The target was a DUF1433 domain-containing protein from the Bacillus cereus group, possibly a single domain of it, and the binder was a nanobody. Every structure and binding effect described here came from computation, and none should be taken as an experimental finding.

Target sequence: MNNKTNEEKEIVAKAEEVTIKYFKEREELDVVITGHEFSPNDFQTVFIDGHVKGDKSKTFGVGIEYGGGEYNISSRSYSKSLKLKE

Starting nanobody: QVQLQESGGGLVQAGDSLRLSCAASGRTFSINAMGWFRQAPGKEREFVAASSDYIYEADSVKGRFTISRNNAKNTVYLQMNSLKPEDTAVYYCVAAVGTSRSGLFYPGFYDYWGQGTQVTVSS

The site lay mostly on strands, including the stretch from Ile73 to Tyr78 and a surface carrying Glu37, Phe47, Asp49 and Thr59. Loops contributed Phe43 and Lys80, and helical Tyr22 and Arg26 sat at the edge. The nanobody's CDR2 ran alongside the target's Ser74 to Tyr78, backbone bonded to backbone, while CDR3 covered the area around Phe47. Numbering is sequential along each chain and follows no antibody scheme. Mutations were always in the nanobody, and each round was built on and compared with the incumbent, the best design so far.

In round one, when glutamate 57 to proline was introduced in CDR2, the predicted complex was weaker. Glu57 had made a backbone hydrogen bond and a salt bridge with the target's Arg76, and rested against Tyr78. The variant could not be placed reliably, but proline has neither a charge nor an amide hydrogen, so it probably suited this strand-like pairing poorly.

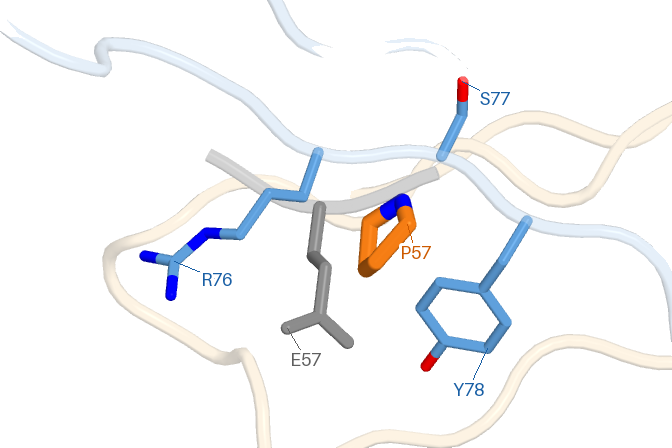
Glutamate 57 to proline near the target's Arg76 and Tyr78, with the old side chain in gray, the new one in orange and target residues in blue. Each close-up shows one of several predicted models, with close polar atoms joined by dashes; the text goes by what most predictions agree on, which may be fewer bonds.

Round two combined tyrosine 54 to isoleucine with tyrosine 56 to isoleucine, and for this binder the pair hindered predicted binding. Tyr54 had hydrogen-bonded to the target's Thr59 and lain across Ser77, Tyr78 and Ser79, while Tyr56 touched Ser77. No dependable pose emerged. Isoleucine could not have supplied that hydrogen bond, though either mutation might have been responsible.

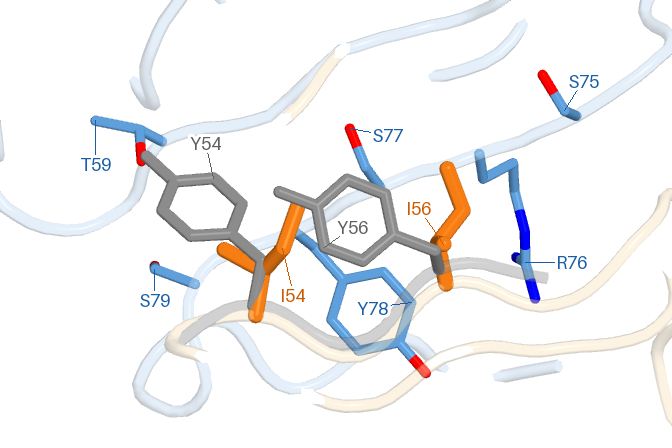
Tyrosines 54 and 56 to isoleucine, laid onto the earlier design's pose, with the target's Thr59 and Ser75 to Ser79.

What alanine 58 to serine produced in round three was essentially unaltered binding in the model. Either residue only grazed the target's Ser74 and Ser75, so the new hydroxyl apparently had little to do. The nanobody's Tyr106 lost touch with the target's Pro40, at no evident cost.

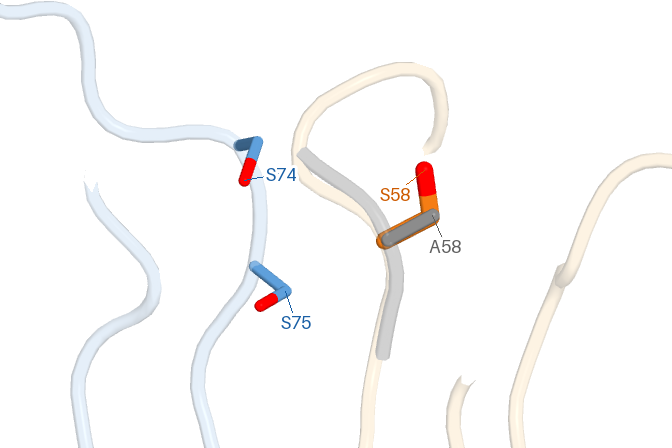
Alanine 58 to serine beside the target's Ser74 and Ser75.

Round four set tyrosine 106 to histidine, in CDR3, against the incumbent, and the prediction was worse. The tyrosine had sat against the target's Pro40, Phe43 and Phe47. The histidine's position was uncertain, but a smaller, more polar ring would plausibly cover that hydrophobic patch less well.

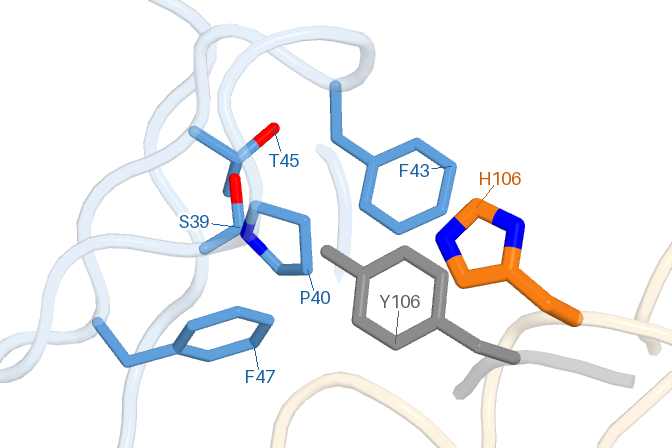
Tyrosine 106 to histidine near the target's Pro40, Phe43 and Phe47.

With tyrosine 54 to phenylalanine and tyrosine 106 to threonine in round five, predicted binding weakened. One mutation removed the hydroxyl that had reached the target's Thr59, and the other removed the ring that had met Phe43 and Phe47. There was no trustworthy pose, and the two effects could not be separated.

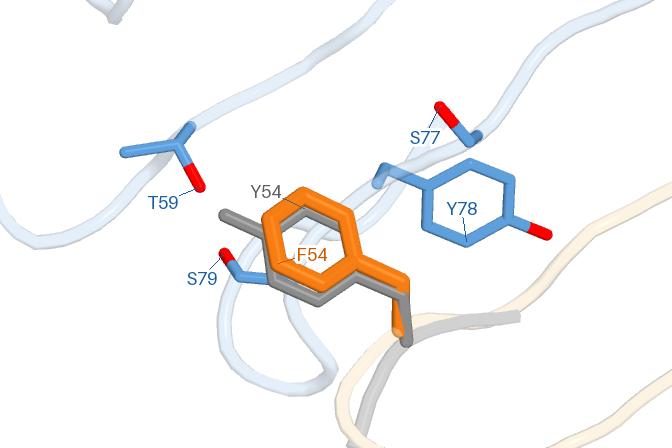
Tyrosine 54 to phenylalanine with the target's Thr59, Ser77, Tyr78 and Ser79.

Once aspartate 53 to serine and tyrosine 106 to tryptophan were engineered in for round six, the target was predicted to find the nanobody a looser partner. Asp53 had only brushed the target's Lys80, so I suspected the tryptophan, perhaps too bulky for the spot by Pro40 and Phe43. The binding mode was unresolved, however, and neither mutation was tried alone.

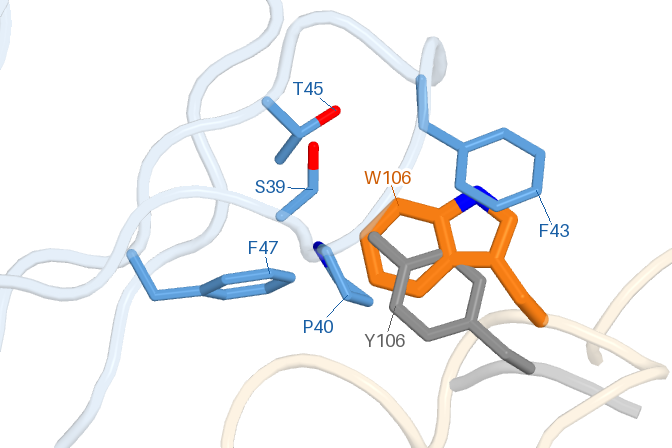
Tyrosine 106 to tryptophan near the target's Pro40, Phe43 and Phe47.

When tyrosine 54 to glutamine was introduced in round seven, the modelled complex was tighter. Gln54 kept the hydrogen bond to the target's Thr59, added one to Ser77 and still lay against Ser77 and Tyr78, though no longer against Thr59 or Ser79. A flexible amide seemed to suit these hydroxyl-bearing residues better than a ring did. Elsewhere, the nanobody's Ser102 settled against the target's Glu37, and its Ser52 lost a backbone hydrogen bond to Lys80. This became the incumbent.

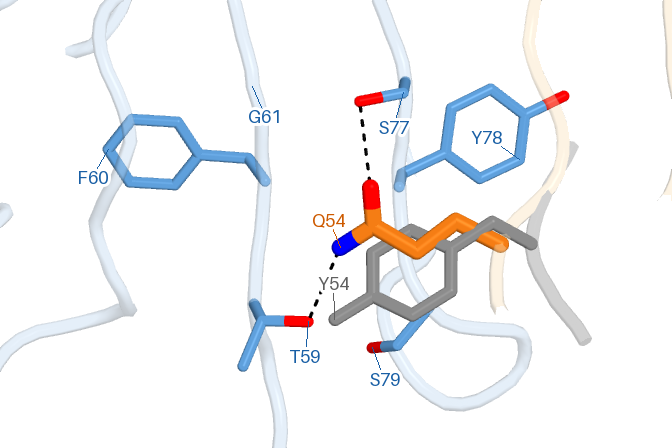
Tyrosine 54 to glutamine with the target's Thr59, Ser77 and Tyr78.

In round eight, tyrosine 56 to phenylalanine with serine 102 to aspartate greatly hindered predicted binding. Tyr56 had merely leaned on the target's Ser77, whereas Ser102 had hydrogen-bonded to Glu37 and touched Phe47. Placing a carboxylate beside Glu37 looked the likelier problem, although the paired mutations and the lack of a credible pose left that an inference.

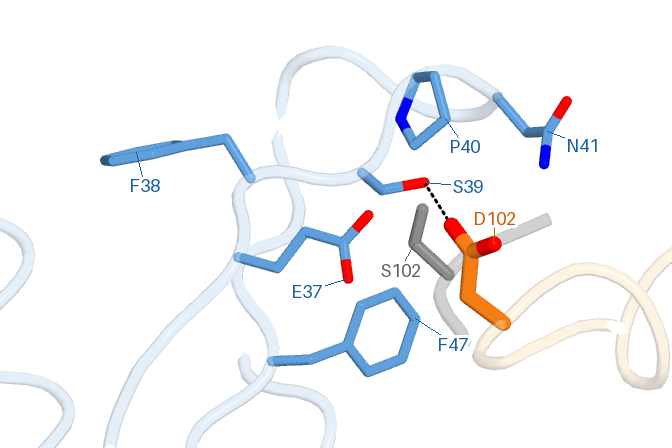
Serine 102 to aspartate near the target's Glu37 and Phe47.

Glutamate 57 to aspartate, in round nine, produced much weaker predicted binding. In this incumbent, Glu57 paired with the backbone of the target's Arg76 and both hydrogen-bonded to and rested on Tyr78. Aspartate kept the charge on a shorter side chain, but the model found no convincing placement, and the old contacts did not explain so large a loss.

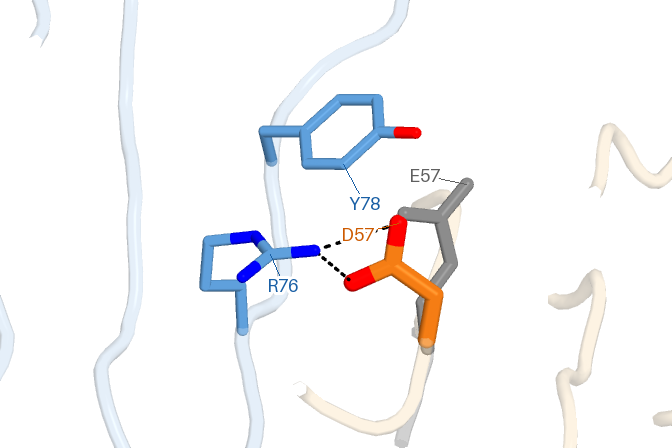
Glutamate 57 to aspartate beside the target's Arg76 and Tyr78.

Round ten compared aspartate 53 to glutamate with the incumbent, and the two were computed to be about equivalent. Neither side chain held a lasting contact with the target, so the extra length presumably went unused.

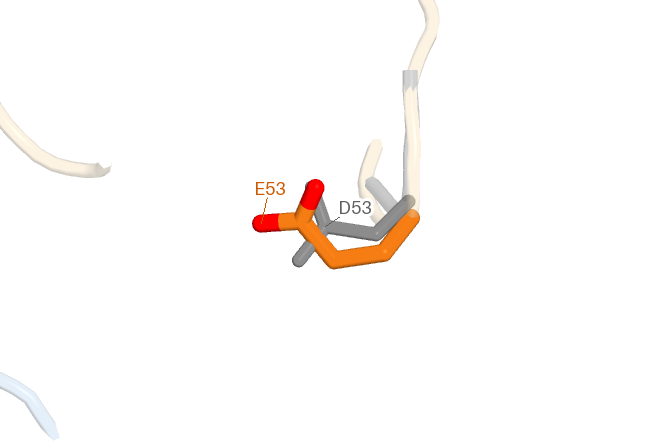
Aspartate 53 to glutamate, with no target residue near enough to draw.

With isoleucine 55 to methionine and tyrosine 106 to phenylalanine in round eleven, modelled binding weakened. Met55 preserved the backbone bond and side-chain contact with the target's Tyr78. Phe106 kept Phe43 but lost the tyrosine's contacts with Ser39 and Pro40. The nanobody's Ser102 also let go of the target's Glu37, while its Arg101 gained contact with Phe47. The losses clustered in CDR3, which suggested the phenylalanine without isolating it.

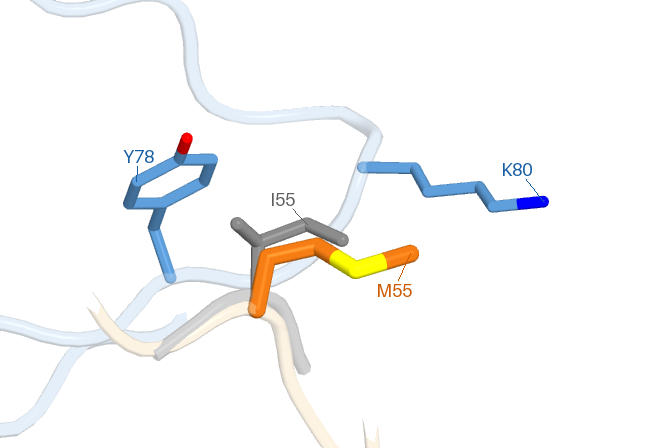
Isoleucine 55 to methionine with the target's Tyr78 and Lys80.

Given tyrosine 56 to leucine and serine 102 to tyrosine in round twelve, the nanobody was predicted to be a tighter partner. Leu56 touched the target's Ser77 as the tyrosine had. Tyr102 gave up serine's hydrogen bond to Glu37 but formed one with Asp49, and spread across Glu37, Phe47, Asp49 and Gly61. A ring tipped with a hydroxyl plausibly suited this mixed aromatic and acidic surface, though the credit belonged to the pair. The nanobody's Ser52 regained its bond to the target's Lys80, and its Gln54 lost Ser77. Both mutations were carried forward.

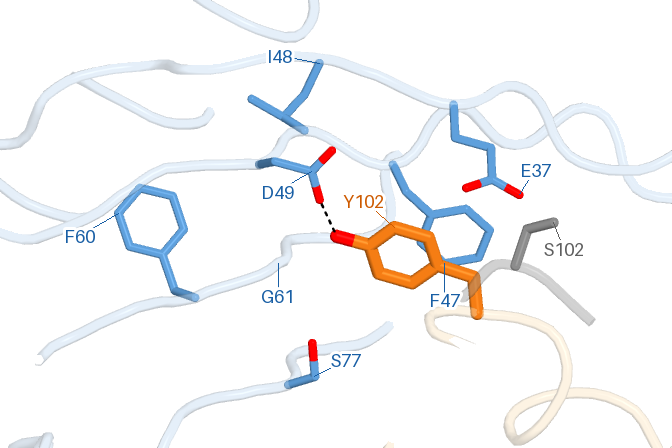
Serine 102 to tyrosine with the target's Glu37, Phe47, Asp49 and Gly61.

When glutamate 57 to aspartate was introduced again in round thirteen, the predicted complex was tighter. Asp57 retained the backbone bond and salt bridge to the target's Arg76 and the hydrogen bond to Tyr78, shedding only the packing against that ring. The nanobody's Gln54 recovered its bond to the target's Ser77, and its Phe105 reached Arg76. The incumbent now carried Leu56 and Tyr102, unlike in round nine, so the effect seemed to depend on that background, in a way the contacts did not explain. Asp57 was kept.

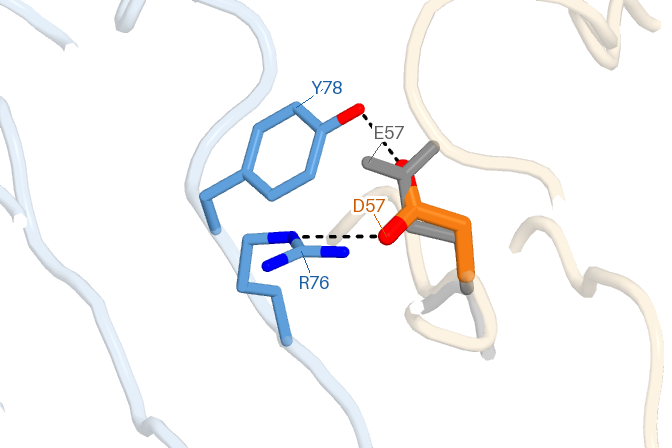
Glutamate 57 to aspartate with the target's Arg76 and Tyr78.

For this binder, aspartate 53 to glutamate, repeated in round fourteen, was predicted to be roughly neutral. Both residues only skimmed the target's Lys80, apparently too lightly for length to matter, and the aspartate stayed.

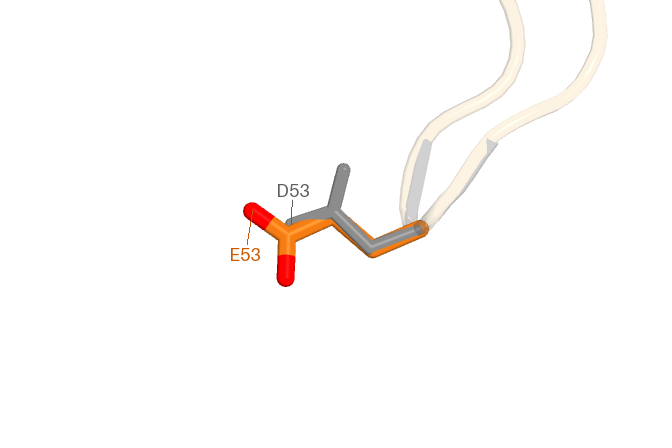
Aspartate 53 to glutamate, without any target residue close enough to show.

What serine 51 to tryptophan and aspartate 59 to tryptophan produced in round fifteen was tighter predicted binding. Trp51 lay against the target's Lys80, which the serine had hardly reached. Trp59 kept the backbone bond to Ser74 and the contacts with Ile73 and Ser74, and traded a salt bridge with Arg76 for packing against Arg76 and Tyr22. Broad rings can cover the aliphatic stems of lysine and arginine, which may explain the joint gain. The nanobody's Asp53 gained a backbone bond to the target's Lys80, its Asp57 lost the bond to Tyr78, and its framework Lys62 exchanged links with Glu27 and Lys85 for a salt bridge with Glu86. Both tryptophans joined the incumbent.

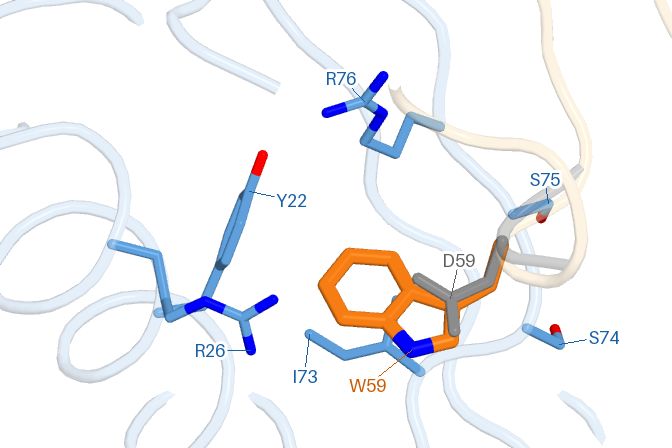
Aspartate 59 to tryptophan with the target's Tyr22, Ile73, Ser74 and Arg76.

Round sixteen put arginine 101 to aspartate and tyrosine 102 to histidine against the incumbent, and the prediction was about level. Position 101 lost its salt bridge to the target's Asp49 and made no lasting contact, and the nanobody's Gln54 lost its bond to Ser77 and its contact with Ser79. His102 covered less of the target but still touched Glu37 and Phe47, and hydrogen-bonded to both Glu37 and Asp49. Either the salt bridge mattered little or the histidine compensated. Neither mutation was retained.

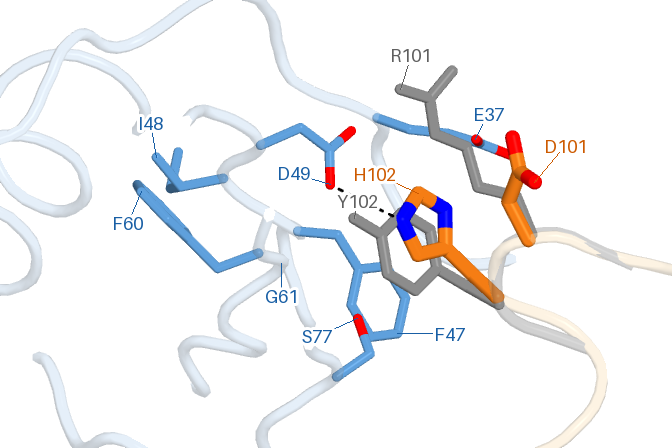
Tyrosine 102 to histidine and arginine 101 to aspartate near the target's Glu37, Phe47 and Asp49.

With serine 100 to glycine and tyrosine 102 to threonine in round seventeen, predicted binding held about steady. Position 100 had no stable target contact either way. Thr102 gave up the target's Asp49 and Gly61, but hydrogen-bonded to Glu37 and stayed against Glu37 and Phe47. The large ring therefore seemed dispensable in this background, and the incumbent stood.

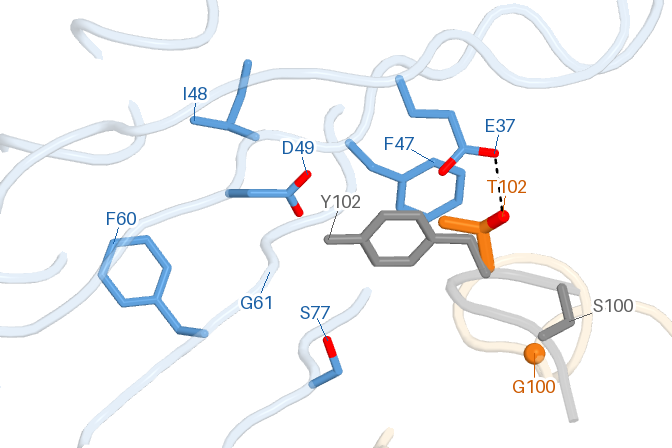
Tyrosine 102 to threonine and serine 100 to glycine near the target's Glu37, Phe47 and Asp49.

The best design overall was the one from round fifteen, carrying Trp51, Gln54, Leu56, Asp57, Trp59 and Tyr102. It was predicted to bind far better than the starting nanobody, with a confidently modelled interface.

Final nanobody: QVQLQESGGGLVQAGDSLRLSCAASGRTFSINAMGWFRQAPGKEREFVAAWSDQILDAWSVKGRFTISRNNAKNTVYLQMNSLKPEDTAVYYCVAAVGTSRYGLFYPGFYDYWGQGTQVTVSS

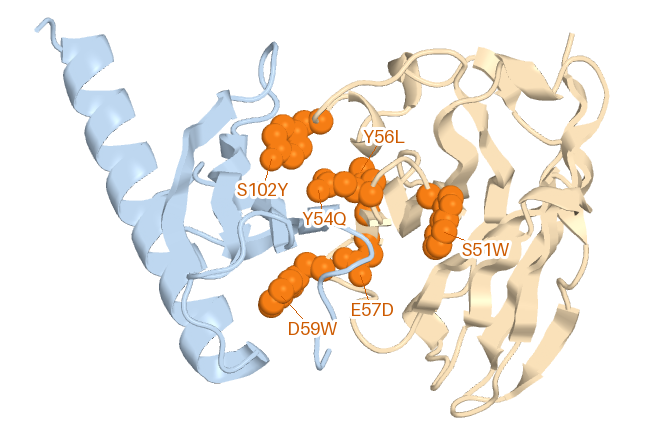
The whole final complex, with the target in pale blue, the nanobody in pale orange and side chains that differ from the start as orange spheres.

The predictions favored a binder whose positions 55, 57 and 59 paired backbone to backbone with the target's Tyr78, Arg76 and Ser74. Along that stretch they favored glutamine at 54 for Thr59 and Ser77, an acid at 57 for Arg76, its best length depending on context, and tryptophans at 51 and 59, tested only together, against Lys80 and the Tyr22 corner. In CDR3, the favored designs kept Phe105 and Tyr106 over the target's Phe47, with the tyrosine also reaching Phe43. Position 102 accepted tyrosine, histidine or threonine, each able to donate a hydrogen bond to Glu37 or Asp49, and positions 53 and 58 tolerated conservative changes. The predictions argued against proline at 57 and replacing Tyr106, and, less certainly because the evidence came from paired mutations, against a purely hydrophobic residue at 54 or an acid at 102.